# A nanobody against a Tissierellia eL8/eL30/eS12/Gadd45 domain protein

The target is a ribosomal protein eL8/eL30/eS12/Gadd45 domain-containing protein from Tissierellia bacterium.

Target sequence: MDKALTLLGFARKAGNIVSGTEALQDALMKKQIHFLYIAHDCSQASLRQLLRQATNIPMTMHYSRDELAQATGMRPRNAYGVTNRKMALAMAQEMEQGGKSVGKNTSL

Starting nanobody, numbered sequentially rather than by an antibody scheme: QVQLQESGGGLVQAGGSLRLSCAASERLESLFAVGWFRQGPGKEREFAAAINILVGITYYADSVKGRFTISRDNDKNTVYLQMNSLKPDDTAVYYCAADTNGSRDGFYSQGSYDYWGQGTQVTVSS

Folding the sequences together gives this model.
């Protein structure tokens, strides 16, 4: 299993994940989300809706909805937010060490 | 109704570099992704590189990883493919493709892309 997916599973087990449209939007509004796993097979409309509230949050789009659901054991969703800053940093570092870019929505 | 125009192809010696450009008729921000595909002589078209326009995440085929770099310039409505350390096996027609909707087979599959350019020839001599 991919190390970044393993970290997502650890975050789930530690209670450091938020998913679901309303819960994720609420946590984003409260600035509680420090890394986003976004399904690469989500629609443009879904991504744009999420990004309206996800300014300057690092993110990955290297995994499908099914891969993310399997790693978390949660309901399939377009996105999962990580609430722990240390775990979020580790996730971003693992993506870069694995040669996979980390994205970000900047409100320039 | 997105029109894509590739440029920058040509003849180059092995070990050399070329930069391909893909100019879009619409603002890049209206697109989900832009990809580069290539078709060598007698081969099927294959994925080379892609970029998600909204968040800047890039994707590469294993065969080009480390040698090719995809980038974008939103002000010029243009996506670039910088190709370094070129090999004879990189000889192909290179196609730019745009995905406006997302959510199909990911960034690697031709089926995810709705609009295609006419292609530009890259020839790498030994």
């Amino acid at each position: 299993m991919d190390k970044a997916l393993t970290l997502l599973g650890f975050a789930r087990k530690a209670g450091n994940i938020v998913s679901g449209t309303e819960a994720l939007q609420d946590a984003l509004m409260k600035k509680q989300i420090h890394f986003l796993y976004i399904a690469h097979d989500c629609s443009q409309a879904s991504l744009r809706q999420l990004l309206r509230q996800a300014t300057n949050i690092p993110m990955t789009m290297h995994y499908s909805r099914d891969e993310l659901a399997q790693a978390t054991g949660m309901r399939p969703r377009n996105a999962y937010g990580v609430t722990n800053r240390k775990m979020a940093l580790a996730m971003a570092q693992e993506m870069e060490q694995g040669g996979k870019s980390v994205g970000k929505n900047t409100s320039l | 109704q997105v029109q894509l125009q590739e440029s920058g192809g040509g003849l180059v010696q092995a070990g050399g570099s070329l930069r391909l450009s893909c100019a879009a008729s619409e603002r890049l921000e209206s697109l989900f992704a832009v990809g580069w595909f290539r078709q060598g002589p007698g081969k099927e078209r294959e994925f080379a590189a892609a970029i998600n326009i909204l968040v800047g995440i890039t994707y590469y085929a294993d065969s080009v990883k480390g040698r090719f770099t995809i980038s974008r310039d939103n002000d010029k409505n243009t996506v670039y493919l910088q190709m370094n350390s070129l090999k004879p096996d990189d000889t192909a027609v290179y196609y730019c493709a745009a995905d406006t909707n997302g959510s199909r087979d990911g960034f690697y599959s031709q089926g995810s892309y709705d609009y295609w350019g006419q292609g530009t020839q890259v020839t790498v001599s030994s």

Every structure and every change in binding described here is computed, not measured.

## The binder's loops along target residues 41 to 44

Applied to this binder, p.Ser103His is predicted to be neutral for binding. Ser103, in CDR3, hydrogen bonds to the backbone of the target's Asp41 and Ser43, and its own backbone pairs with that of Cys42. Histidine gives up these bonds and rests against Ser43, while the binder's Phe107 reaches the target's Met61. The new packing may offset the loss, and the starting design stays.

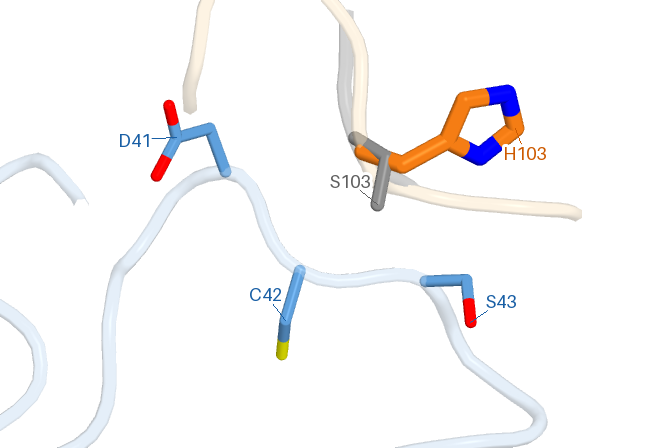
The p.Ser103His swap beside the target's Asp41, Cys42 and Ser43, with the old side chain gray, the new one orange and target residues blue. Each close-up shows one of several predicted models, with close polar atoms joined by dashes; the text counts only contacts that most of the models share.

Next door, the binder is modified through p.Gly102Leu, and its predicted affinity falls sharply. Gly102 only grazes the target's Cys42 and Gln44. With leucine there is no reliable model of the complex to inspect, but glycine allows tight turns and close approaches, and this loop may need either.

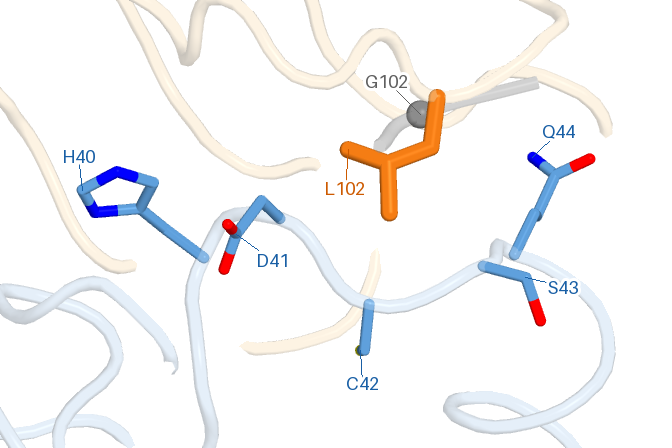
The p.Gly102Leu swap with target residues His40 to Gln44.

In silico, the variant carrying p.Leu31Ile and p.Ile57Thr falls far below the starting design in affinity. Leu31, in CDR1, brushes the target's Gln44 and Arg48, while Ile57, in CDR2, lies against Thr60, Met61, His62 and Gly103. Again the binder cannot be placed with confidence. Making a well-packed isoleucine smaller and more polar is a plausible cause, though the swaps cannot be separated.

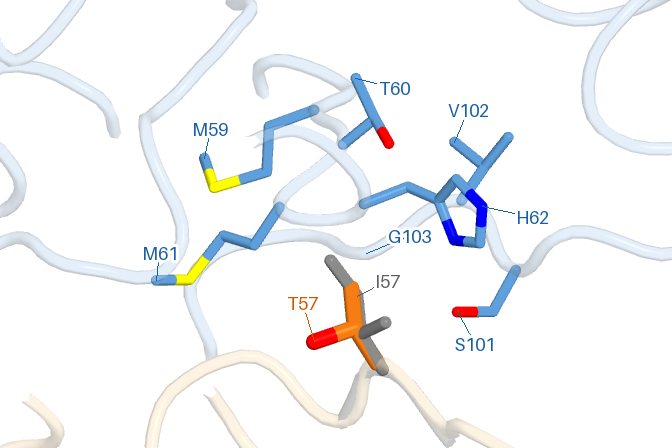
The p.Ile57Thr swap with the target's Met59 to His62 and Ser101 to Gly103.

The binder with p.Asn52Leu and p.Ser103Ala is predicted to outbind the starting design. In CDR2, Asn52 hardly reaches the target's Leu47 and Met61, whereas leucine settles against Met61, a suitably nonpolar partner. Ala103 loses the serine's bonds to Asp41 and Ser43, but keeps the backbone pairing with Cys42 and packs against Ser43. The binder's Leu54 slips off Leu47. Neither swap can be credited alone, and both go forward in the best design so far.

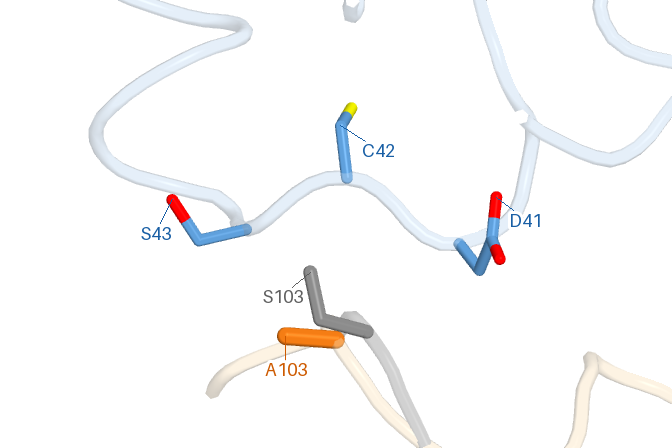
The p.Ser103Ala swap beside the target's Asp41, Cys42 and Ser43.

Think of p.Asn101Asp with p.Asp105Gly, both in CDR3, as a predicted downgrade. Position 101 keeps its backbone bond to the target's Gln44, and position 105 has no lasting target contact before or after. The binder's Thr100, however, loses its bond to Gln44. Moving a negative charge and adding a glycine may unsettle the loop, and the pair is dropped.

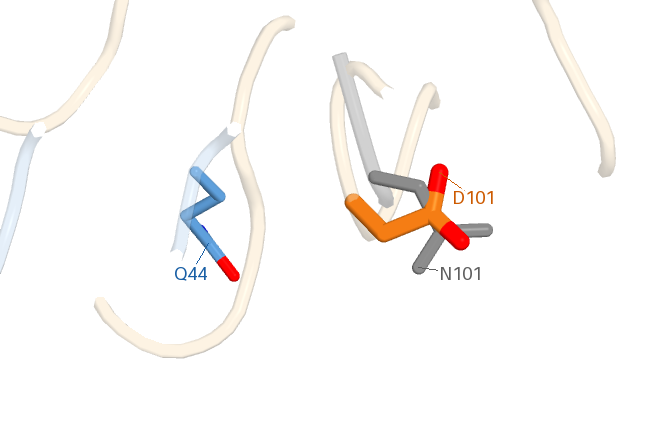
The p.Asn101Asp swap beside the target's Gln44.

## The target's Gln44 to Leu51 helix and its approach

Relative to the best design so far, p.Leu54Gln is predicted to strongly disfavor complex formation. Leu54, in CDR2, packs against Arg48 and Leu51 on the target's helix. Glutamine keeps only Leu51, and the binder's Thr58 loses its bond to the target's Ser101. A polar amide is probably a poor match for a surface made of leucine and, presumably, the aliphatic stem of arginine.

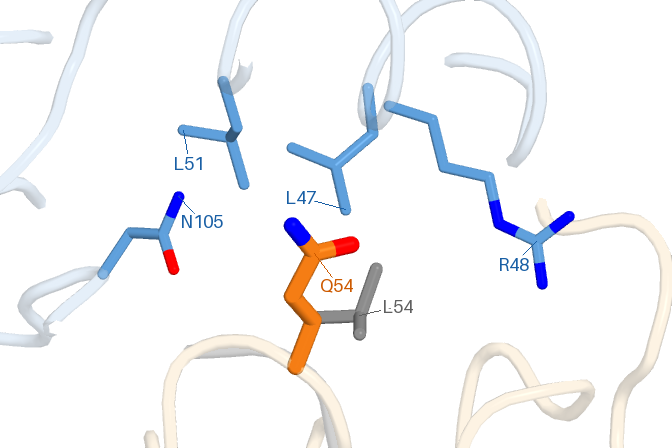
The p.Leu54Gln swap with the target's Leu47, Arg48, Leu51 and Asn105.

Back in CDR3, p.Gly102Tyr is predicted to be highly detrimental to binding. Where glycine only skims Cys42 and Gln44, tyrosine packs against the target's Asp41, Cys42 and Ser43 and hydrogen bonds to the Asp41 backbone. These added contacts do not explain the decline. Taken with the leucine variant, the result suggests that the loop needs glycine's small size or backbone freedom.

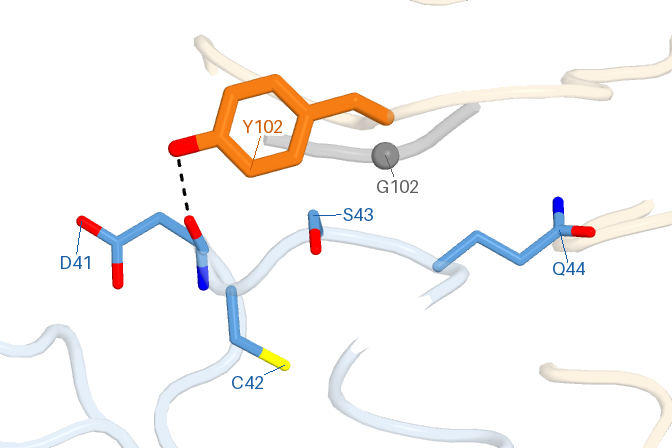
The p.Gly102Tyr swap with target residues Asp41 to Gln44.

With p.Asp99Gly as the modification, the binder's predicted affinity rises sharply. Neither residue makes a steady target contact from this position near the start of CDR3, so the effect appears indirect. The target's Gln44 gives up backbone bonds with the binder's Thr100 and Asn101 and gains bonds to the backbones of Glu29 and Leu31 in CDR1. The binder's Phe32 also reaches the target's Cys42. Removing the aspartate may free the loops to settle differently, and this variant becomes the best design so far.

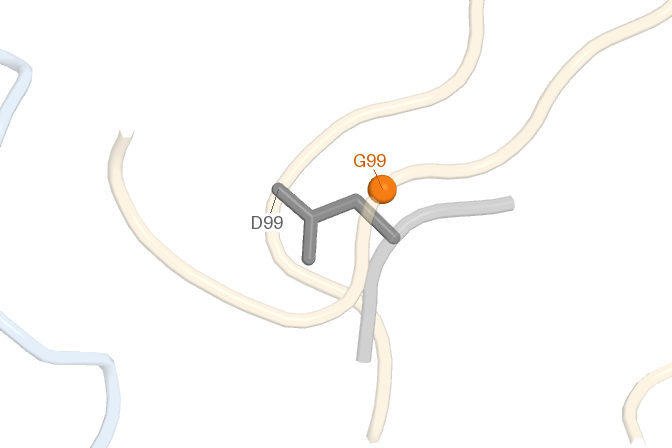
The p.Asp99Gly swap, with no target residue close enough to be drawn.

## CDR2 and CDR3 around the target's His40 and His62

In silico, affinity with p.Thr58Ser and p.Phe107Gly declines relative to the best design so far. Position 58 bonds to the target's Ser101 through its backbone, and serine preserves that. Glycine at 107 removes the ring that lies against the target's His40. New backbone bonds, from the binder's Ser30 to Gln44 and from Gly106 to His40, apparently do not compensate. The missing ring is the likelier cause, though it is not tested alone.

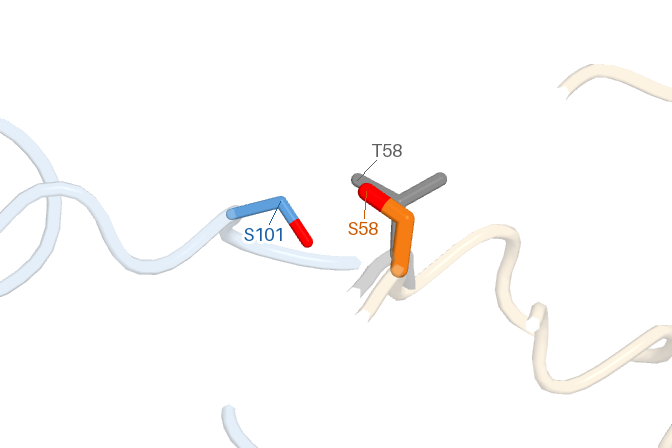
The p.Thr58Ser swap beside the target's Ser101.

The binder with p.Tyr59Phe and p.Ala103Lys is expected to roughly match the best design so far. Without its hydroxyl, the ring at 59 loses a bond to the backbone of the target's Met61 but still rests on His62. Position 103 by now pairs its backbone with the target's His40, and lysine does so just as alanine does. The binder's Ile57 gains His62, and Phe107 leaves His40. With no net benefit, neither swap is kept.

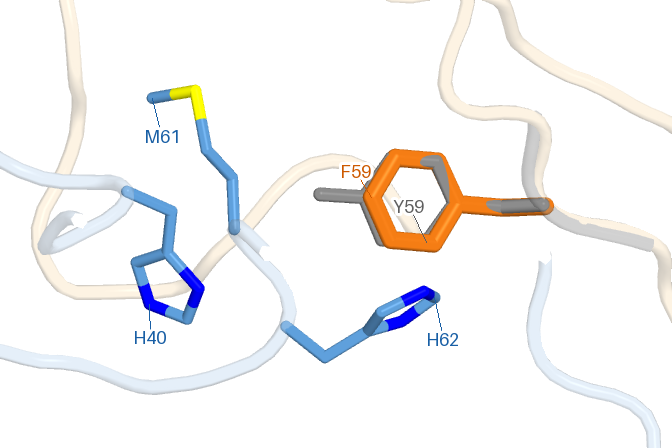
The p.Tyr59Phe swap with the target's His40, Met61 and His62.

Think of p.Tyr59Ser as a neutral swap in the prediction. Serine loses both the bond to the target's Met61 and the packing on His62, leaving no steady contact. Tyr59 looks well engaged, yet its contacts seem dispensable. The tyrosine stays only because nothing is gained.

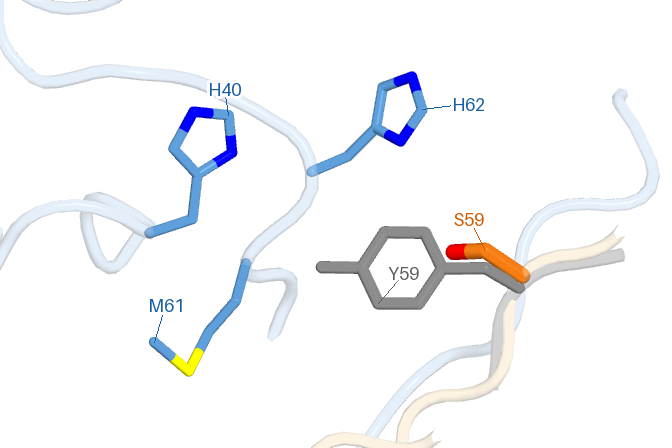
The p.Tyr59Ser swap with the target's His40, Met61 and His62.

Against the best design so far, p.Gly106Arg is modelled as disfavoring the complex. Gly106, in CDR3, sits lightly by the target's His40. Arginine reaches out to bond with the His62 backbone and forms a salt bridge with Glu67. Meanwhile the binder's Arg104 loses its backbone bond to His40, and Ala103 gains one. That shift suggests the loop has to move to accommodate the side chain, at a cost the salt bridge does not repay.

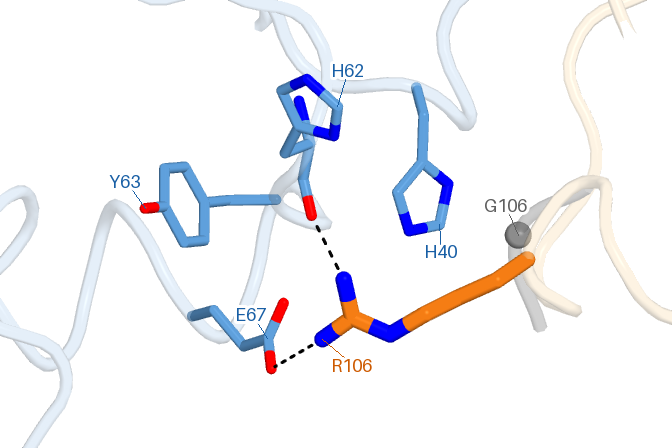
The p.Gly106Arg swap with the target's His40, His62, Tyr63 and Glu67.

Applied to the same design, p.Tyr59His is predicted to be detrimental. Histidine loses the bond to the target's Met61 and keeps only a glancing contact with His62. Lost contacts cannot be the whole explanation, since serine loses them at no apparent cost. The imidazole may itself be unfavorable here, but the contacts do not show why.

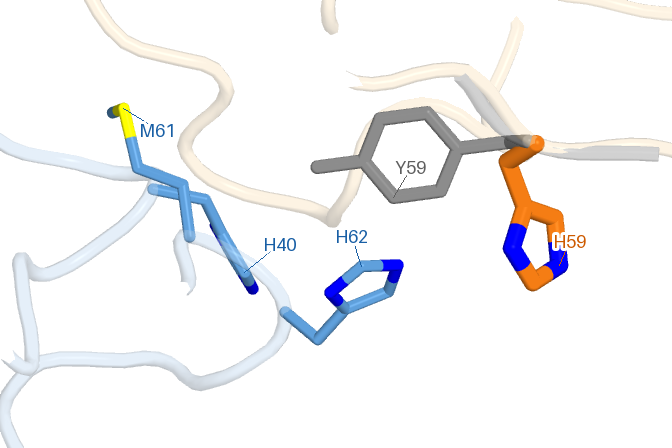
The p.Tyr59His swap with the target's His40, Met61 and His62.

## The target's Met59 to His62 stretch and its surroundings

The binder is next modified through p.Ile57Arg, and its predicted affinity drops steeply. Ile57 packs against the target's Met59, Thr60, Met61 and Gly103. Arginine makes only faint contact with Met59, Glu96, Asn105 and Thr106. The binder's Val55 loses its backbone pairing with the target's Lys104, Leu54 moves from Leu51 to Gln44, and Phe107 picks up His62. A long, charged side chain seems unable to use this largely nonpolar site, and neighboring contacts shift with it.

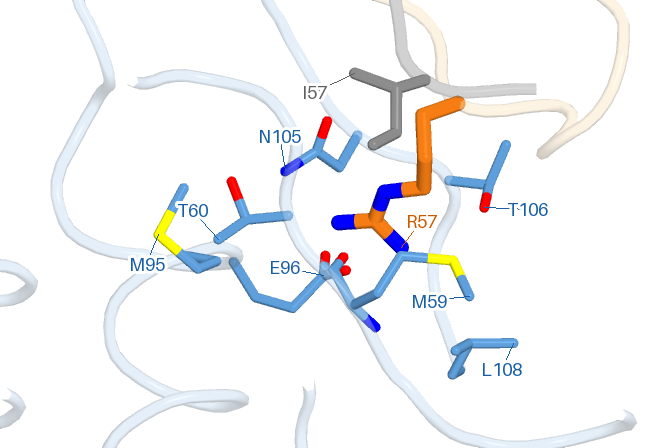
The p.Ile57Arg swap with target residues including Met59, Thr60, Glu96, Asn105 and Thr106.

In silico, the p.Thr58Val variant's affinity is on par with the best design so far. Valine has nearly threonine's shape without the hydroxyl, and the backbone bond to the target's Ser101 survives, as it does with serine. The main chain appears to do the work here. Thr58 is retained.

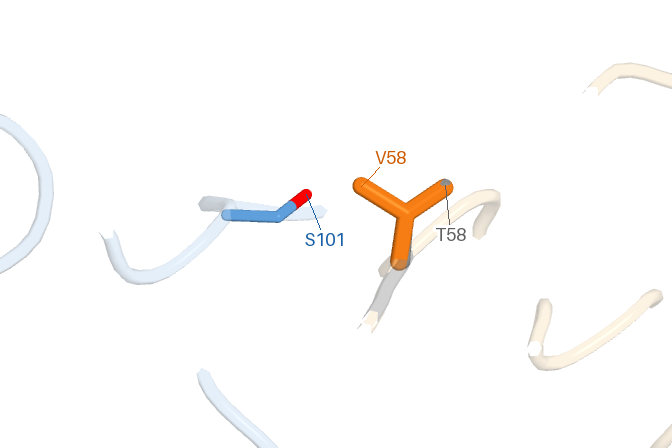
The p.Thr58Val swap beside the target's Ser101.

The binder with p.Ala103Leu is predicted to underperform the best design so far. Leucine keeps the backbone pairing with the target's His40 and adds packing against it. The binder's Phe32 also reaches His40, and Ile57 reaches the target's Ser101. However, Arg104 loses its backbone bond to His40, and Phe107 moves from His40 to His62. Size alone is an unlikely explanation, since histidine and lysine are tolerated in other variants. Leucine's branched shape may crowd its neighbors.

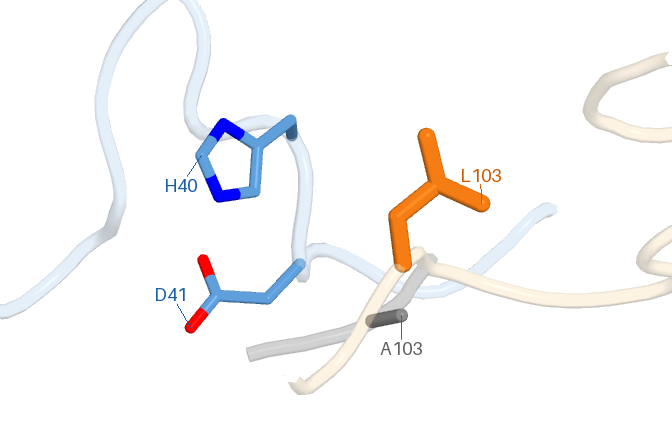
The p.Ala103Leu swap beside the target's His40 and Asp41.

Think of p.Ile57Met with p.Phe107Asn as a large predicted downgrade. At binder position 57, methionine keeps the target's Thr60 and Met61 and adds His62, but leaves Met59 and Gly103. Asn107 makes no steady contact where the ring lay on His40, although the backbone of the binder's Gly106 now bonds there. Both packing sites change at once, so either could be responsible.

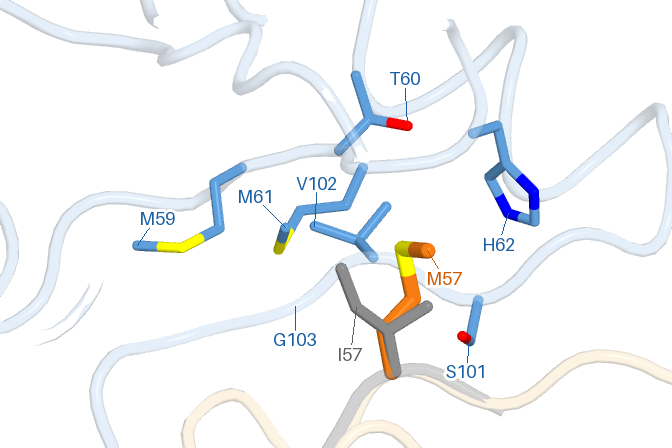
The p.Ile57Met swap with the target's Met59 to His62 and Ser101 to Gly103.

Relative to the best design so far, p.Ile57Leu with p.Phe107Arg is predicted to disfavor the complex strongly. Leu57 keeps the target's Thr60, Met61 and Gly103, loses Met59, and adds Ser101 and Val102. Arg107 replaces ring packing with hydrogen bonds to His40 and the Met61 backbone, while the binder's Tyr59 loses its hold on Met61 and His62. Polar contacts may be a poor substitute for the ring, or isoleucine's exact shape may matter; this pair cannot distinguish the two.

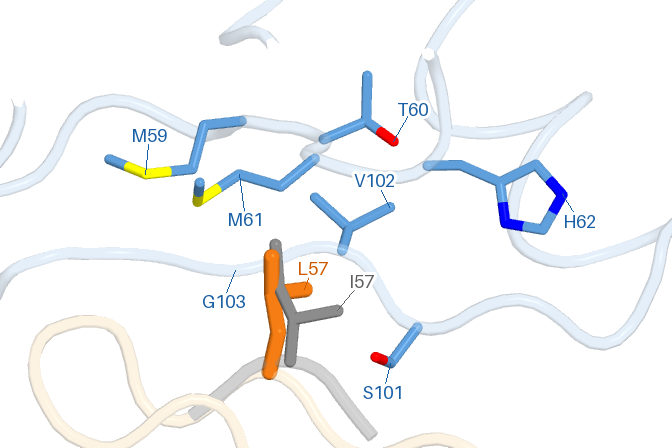
The p.Ile57Leu swap with the target's Met59 to His62 and Ser101 to Gly103.

Applied to this binder, p.Gly106Tyr is predicted to be highly detrimental. Where glycine only grazes the target's His40, tyrosine packs against His40 and Glu67 and hydrogen bonds to Glu67. As with arginine here, the binder's Arg104 loses its backbone bond to His40 and Ala103 gains one. The same shift with such different side chains suggests that glycine preserves a favorable loop shape.

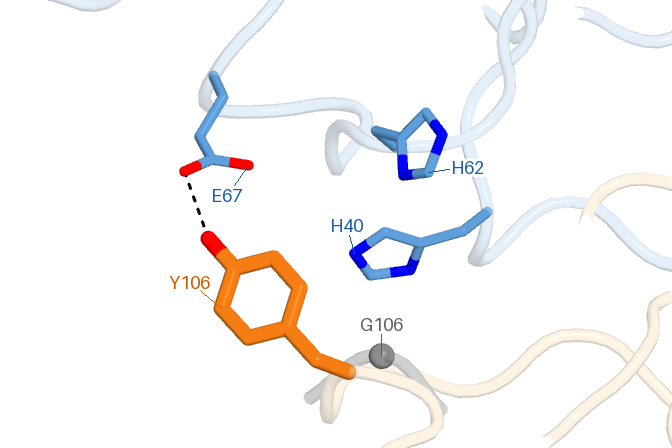
The p.Gly106Tyr swap with the target's His40, His62 and Glu67.

## The whole interface

The best design overall carries p.Asn52Leu, p.Asp99Gly and p.Ser103Ala. It is predicted to bind far better than the starting nanobody, and its interface is modelled with confidence.

Final sequence: QVQLQESGGGLVQAGGSLRLSCAASERLESLFAVGWFRQGPGKEREFAAAILILVGITYYADSVKGRFTISRDNDKNTVYLQMNSLKPDDTAVYYCAAGTNGARDGFYSQGSYDYWGQGTQVTVSS

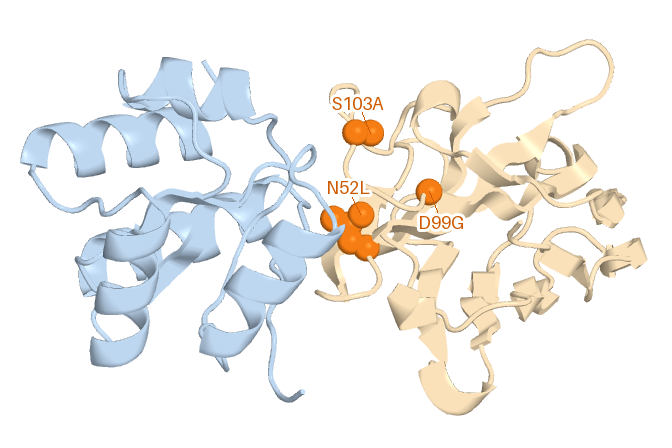
The final complex, with the target pale blue, the binder pale orange and the side chains that differ from the start as orange spheres.

The predictions favor nonpolar side chains over the target's Leu47, Leu51, Met59 and Met61. The binder's Phe32, Leu52, Leu54, Val55 and Ile57 cover this surface, and the clearest evidence is for keeping Leu54 and Ile57, where a polar or charged replacement alone is very costly. Phe107 against the target's His40 also looks worth keeping, although it is only ever changed alongside another residue.

Around that patch, the modelled binder relies largely on its backbone. Glu29 and Leu31 bond to the target's Gln44, Val55 to Lys104, Thr58 to Ser101, Gly102 to Cys42, and Ala103 and Arg104 to His40. The binder's Arg104 adds a salt bridge to the target's Asp66. Side chains matter less at binder positions 58 and 59, though histidine at 59 is disfavored.

In CDR3, the predictions favor glycine at 99, 102 and 106, with alanine a sound choice at 103. They argue against bulky side chains at 102 and 106 and against leucine at 103, even where these add packing, hydrogen bonds or a salt bridge. This target appears to want a nonpolar CDR2 and a CDR3 free to lay its backbone along His40 to Gln44.